An arginine on a strand of the mouse PARP11 WWE domain set a positive charge beside a cluster of aromatic rings, and this patch was the site for an 83-residue helical minibinder. Nothing was tested at the bench: all structures and effects on binding are a model's predictions.

Target sequence: SDVDDMDTSDTQWGWFYLAECGKWHMFQPDTNIQCSVSSEDIEKSFKTNPCGSISFTTSKFSYKIDFAEMKQMNLVTGKQRLIKR

Starting binder: GISLRELLRESEEILRRLEAGSPDSNFLEQVVEDMLYVIRRRLRERPDLADFRRMVEAIYREGNFYEIRRMTRELVEEARRRA

The two are predicted to dock like this:
């Protein structure tokens, strides 16, 4: 239990979106792109409220991840993508 | 709908982003995919631009960064010739 809790606490959970090509792309920091969200940011929000949401903005679009639906929505276009943990 | 001039402008912006980016940038690919989604949707209302719609559809579903960039260059070149 304690070892499992420590291992879970140290585990880096990956969060992914489904791209149109059929591949799962990981949410990860990109040092060359300023407005990004990491899997760590998503995981922190998920642990705080597993039925909540997190929003982020890129240079062109804003996005919202809904944990209850496990989907990402582009708030400008309305396009949705499946996400997974 | 989308005009040919708008198509060119948007395609040039997509190409600019792809030429400045790298194949390891999933956020670049997501943004480009969403820009293509908008263009794709607007082209469906323009049967006179069906050849451009087919080109955008192919780019939209392509998973290889270098192919996406190459195909986007072709799209820009064709849009310039028609403008």

The binder met the target mainly through its second helix, which ran from target H25 and F27, past Y63 and that arginine, R81, to T77 and K79. All changes were made in the binder, and each mutant was built on and compared with the best design so far.

## D34I and V38Y

In helix 2, D34 formed a salt bridge with target R81, hydrogen-bonded to Y63 and N74, and lay against F61. V38, a turn along, rested on target T77. The predicted effect of replacing both was strongly negative, and the starting design stayed. The mutant could not be placed reliably on the target. Loss of the aspartate's polar bonds was a plausible cause, though the bulky tyrosine may also have interfered.

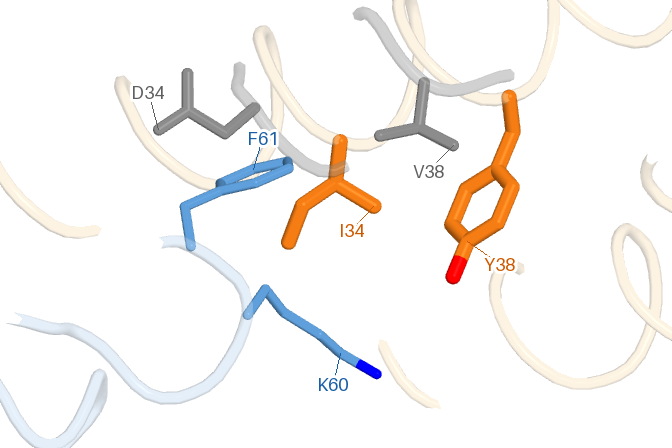
D34I and V38Y near target K60 and F61, with the old binder laid onto the new pose, old side chains gray, new ones orange and target residues blue. These views use one predicted model apiece and draw its polar contacts as dashes; the text follows the consensus of the predictions, so the two can differ.

## Q30M, E33K and G63D

Q30 lay against target Y17 and Y63 and hydrogen-bonded to Q72 and R81. E33 paired with target R81 but sat near the like-charged E20, while G63, in a loop, grazed target C21. Together the changes were predicted to be neutral and were not kept. The binder shifted: M30 met target Y17, F56, T58 and Y63, K33 touched only target E20, and D63 formed a salt bridge with target K23. Gains and losses may have cancelled.

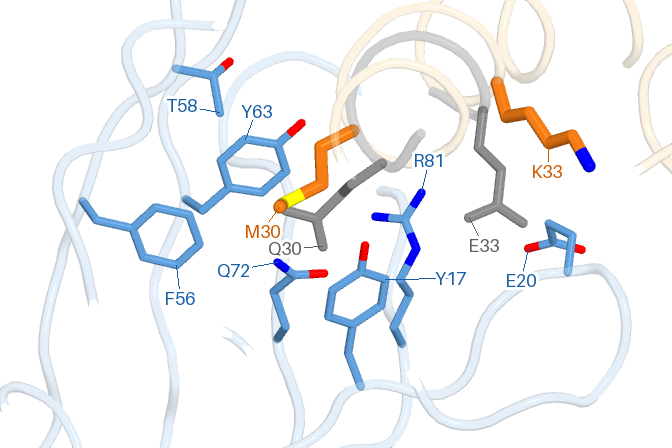
Q30M and E33K with target Y17, E20, F56, T58, Y63, Q72 and R81.

## R41S

R41, on helix 2, made only glancing contact with target T77. Shortening it to serine had a negative predicted effect, and the change was dropped. S41 had no stable partner, and binder Y37 and V38 both lost their packing against target T77. The arginine may have helped seat this end of the helix despite touching so little itself.

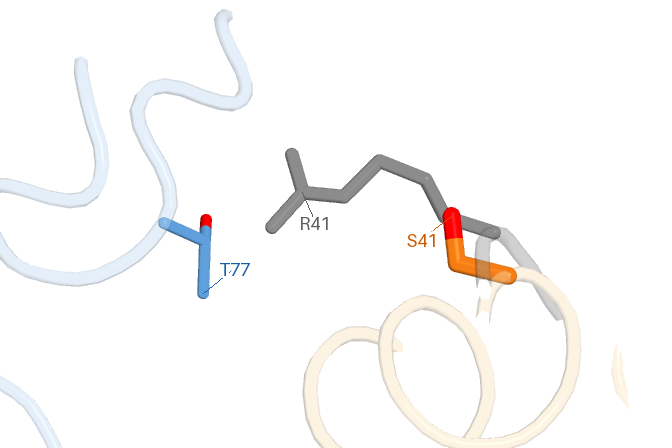
R41S beside target T77.

## D24G and E29L

D24, in the loop before helix 2, brushed target Q28, and E29 hydrogen-bonded to target H25. The predicted effect was positive, making this the best design so far. G24 still brushed target Q28, and L29 only skimmed target Y17 and H25, so the contacts did not explain the gain. A more flexible loop, or less negative charge near target D30, might have helped, but neither change was tried alone.

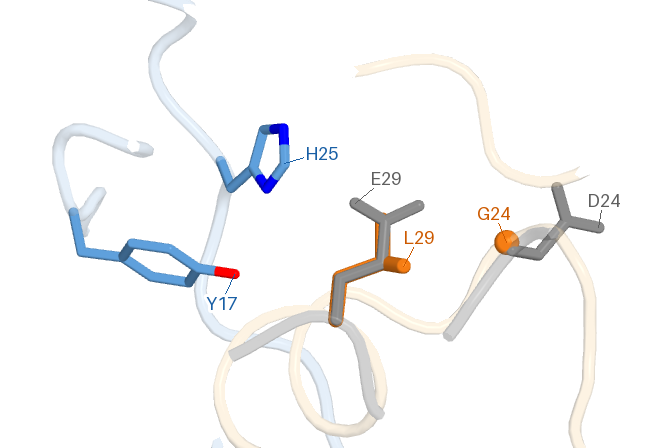
E29L and D24G with target Y17 and H25.

## S25K and Y60R

The loop residue S25 hydrogen-bonded to target D30, and Y60, on helix 3, to target E20 and K79. This pair came out neutral in prediction and was set aside. The K25 backbone bonded to target Q28, while R60 gained a salt bridge with target E20 but approached the positive K79. With opposite target charges so close together, repulsion may have offset attraction.

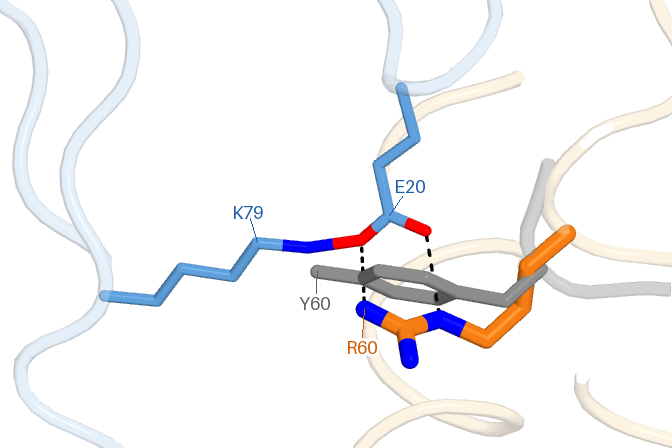
Y60R with target E20 and K79.

## Q30M

Q30, changed alone this time, sat among target Y17, Y63 and R81 and hydrogen-bonded to Q72. A slightly positive predicted effect carried methionine forward. M30 gave up the bond to target Q72, kept the packing and also reached target F27. A flexible, nonpolar side chain probably suited these aromatic surroundings a little better than an amide, a benefit that the accompanying changes could have masked earlier.

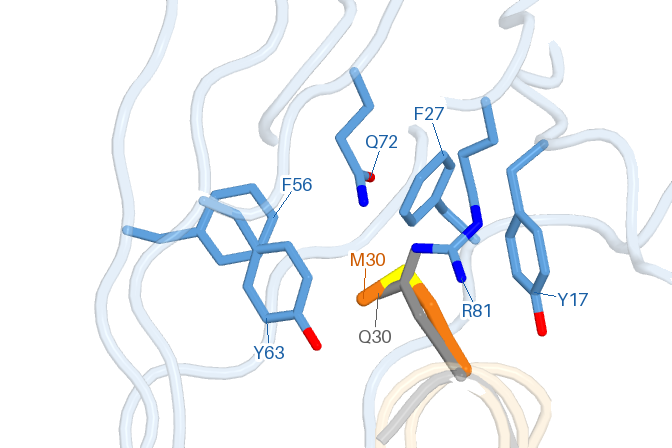
Q30M among target Y17, F27, F56, Y63, Q72 and R81.

## R17Q and N26Y

R17, on helix 1, lightly touched target S59 and K60. N26, at the start of helix 2, lay against target H25 and hydrogen-bonded to the backbone of target M26. The mutant's predicted effect was negative, and it was discarded. Q17 remained peripheral, while Y26 leaned on target H25 and M26 without the bond to the latter's backbone. Losing an amide suited to that strand may have been the cost, although R17Q could have contributed.

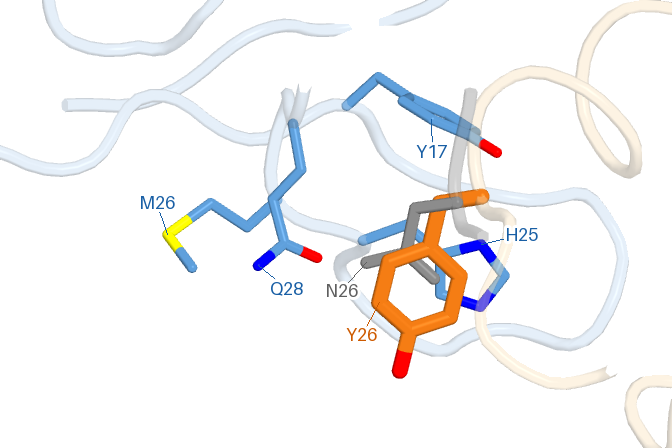
N26Y with target Y17, H25, M26 and Q28.

## D34M

D34 still lay against target F61 and linked Y63, N74 and R81. Methionine in its place had a large negative predicted effect and was not retained. No dependable bound arrangement emerged. This single change isolated the aspartate's importance: like isoleucine, methionine presumably could not stand in for a carboxylate that accepted hydrogen bonds and balanced the arginine's charge.

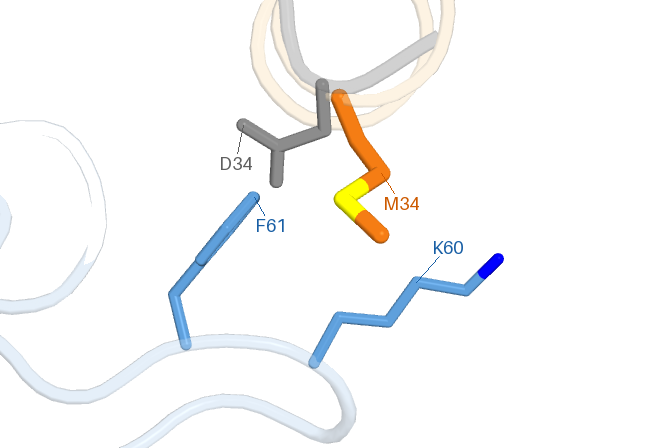
D34M near target K60 and F61, with the old binder laid onto the new pose.

## L28M, V31N and E62W

On helix 2, L28 rested against target I33 and V31 against target F61, while the loop residue E62 grazed target C21. For this set the predicted effect was negative, so none was kept. M28 scarcely reached target I33, N31 left target F61 to hydrogen-bond with T58, and W62 added little contact. The new bond probably did not repay the lost nonpolar packing, but no single change could be blamed.

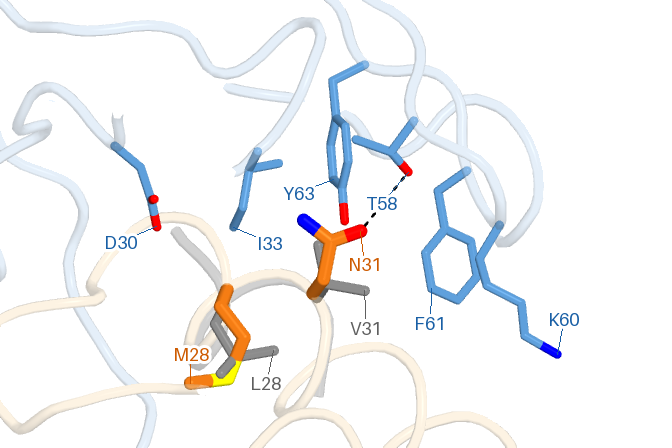
V31N and L28M with target D30, I33, T58, K60, F61 and Y63.

## R17L, F27M and Y60E

R17 skimmed target S59 and K60, and binder F27 sat against target I33, S36, V37, F56 and T58. Y60 hydrogen-bonded to target E20 and K79. The combined predicted effect was positive, and all three changes entered the best design so far. M27 kept target F56 and reached target F27, Q28 and C35, whereas L17 and E60 made only faint contacts. Binder E13 also gained a salt bridge with target K60. Methionine may have fitted this surface better than a rigid ring, though its share of the gain was not isolated.

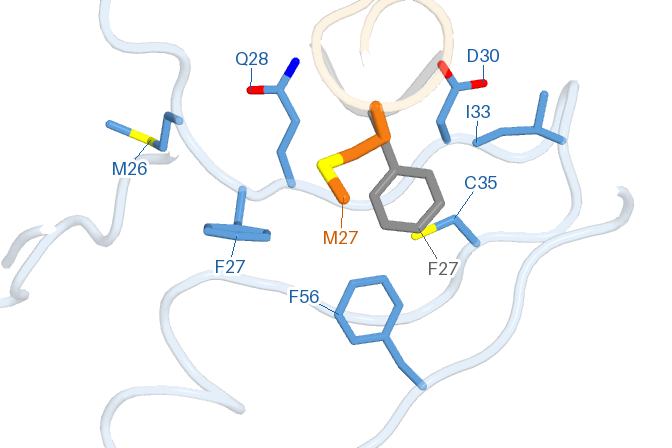
Binder F27M among target M26, F27, Q28, D30, I33, C35 and F56.

## Y37Q, V38N and E60H

Y37 lay across target T77 and K79, V38 touched target T77, and E60 just reached target E20 and C21. The predicted effect was neutral, leaving the best design so far unchanged. Q37 hydrogen-bonded to target K79, N38 made only light contact, and H60 settled against target E20. This edge seemed to accept polar residues, perhaps because new contacts made up for lost packing.

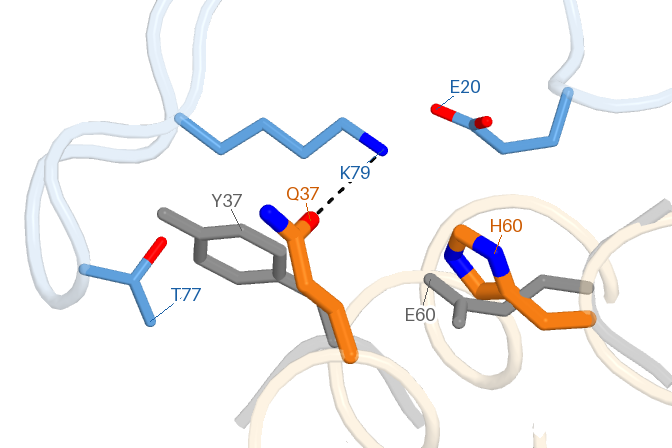
Y37Q and E60H with target E20, T77 and K79.

## N26Q, E33R and A58R

N26 bonded to the backbone of target M26, E33 formed salt bridges with target K79 and R81, and A58, on helix 3, had no lasting target contact. The prediction showed essentially no effect, and the mutant was passed over. Q26 preserved the backbone bond, consistent with an amide suiting that position, and R58 found no partner. R33 lost the salt bridges but still touched target E20, where relief of charge repulsion may have compensated.

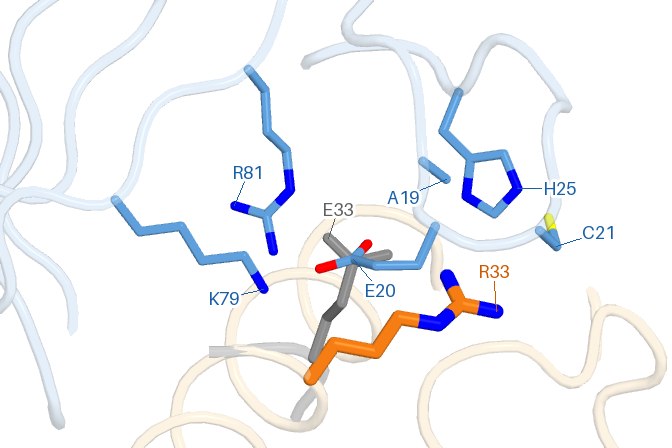
E33R with target A19, E20, C21, H25, K79 and R81.

## S22E, S25A and R42K

Neither S22, in a loop, nor R42, on helix 2, touched the target consistently, and S25 only brushed target D30. Changing them was neutral in predicted effect, and they stayed as they were. E22 and K42 remained unengaged, and A25 grazed target Q28 and D30. These positions were probably too peripheral for such changes to matter.

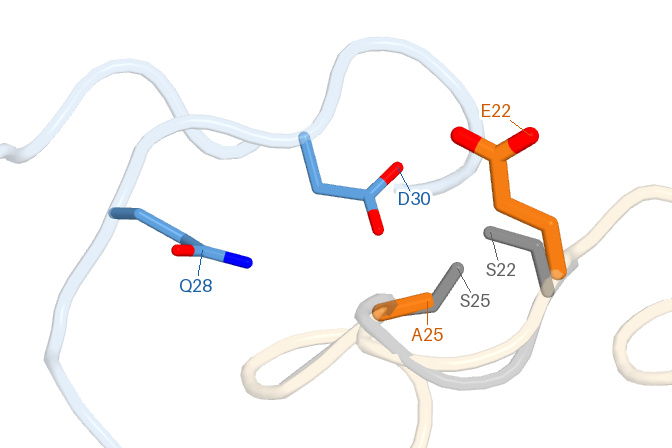
S25A and S22E with target Q28 and D30.

## M30L, M35Q and G63L

M30 nestled against target Y17, F56 and Y63, M35 lay on target K60 and F61, and the G63 backbone bonded to target K23. With a neutral predicted effect, this mutant was not adopted. L30 packed among target Y17, Y63, Q72 and R81, Q35 kept the methionine's partners, and L63 met target C21 and K23. Largely preserved packing may explain the tie, although binder E13 lost its salt bridge with target K60.

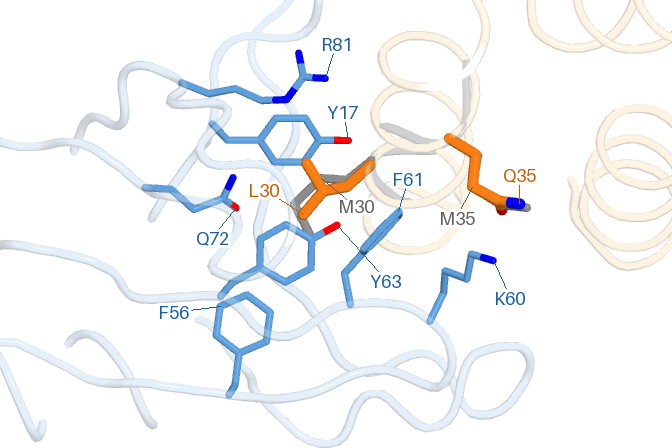
M30L and M35Q with target Y17, F56, K60, F61, Y63, Q72 and R81.

## The best design overall

The top-ranked design carried R17L, D24G, F27M, E29L, Q30M and Y60E. Their predicted effect relative to the start was strongly positive, and the interface was modelled with confidence.

Final binder: GISLRELLRESEEILRLLEAGSPGSNMLLMVVEDMLYVIRRRLRERPDLADFRRMVEAIEREGNFYEIRRMTRELVEEARRRA

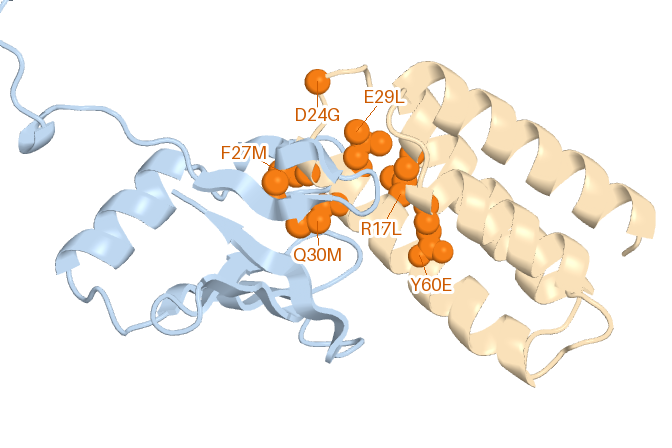
The whole final complex, with the target pale blue, the binder pale orange and side chains that differ from the start as orange spheres.

## What the target wanted from a binder

The predictions favored a helix with aspartate at binder position 34, facing target Y63, N74 and R81. Around it they favored nonpolar packing: methionine at 30 against target Y17, F56 and Y63 and, judging only from combined changes, methionine at 27, leucine at 28 and valine at 31. Leucine also appeared acceptable at 30. Binder position 26 seemed to need an amide able to bond to the backbone of target M26, and glycine at 24 with leucine at 29 outranked the acidic pair. Binder positions 33 and 60, near mixed target charges, tolerated either charge in the combinations tried.

Above all, the predictions argued against a hydrophobic residue at binder position 34. They also disfavored trimming R41 to serine and, less certainly, placing an aromatic ring at 26 or a polar side chain at 31.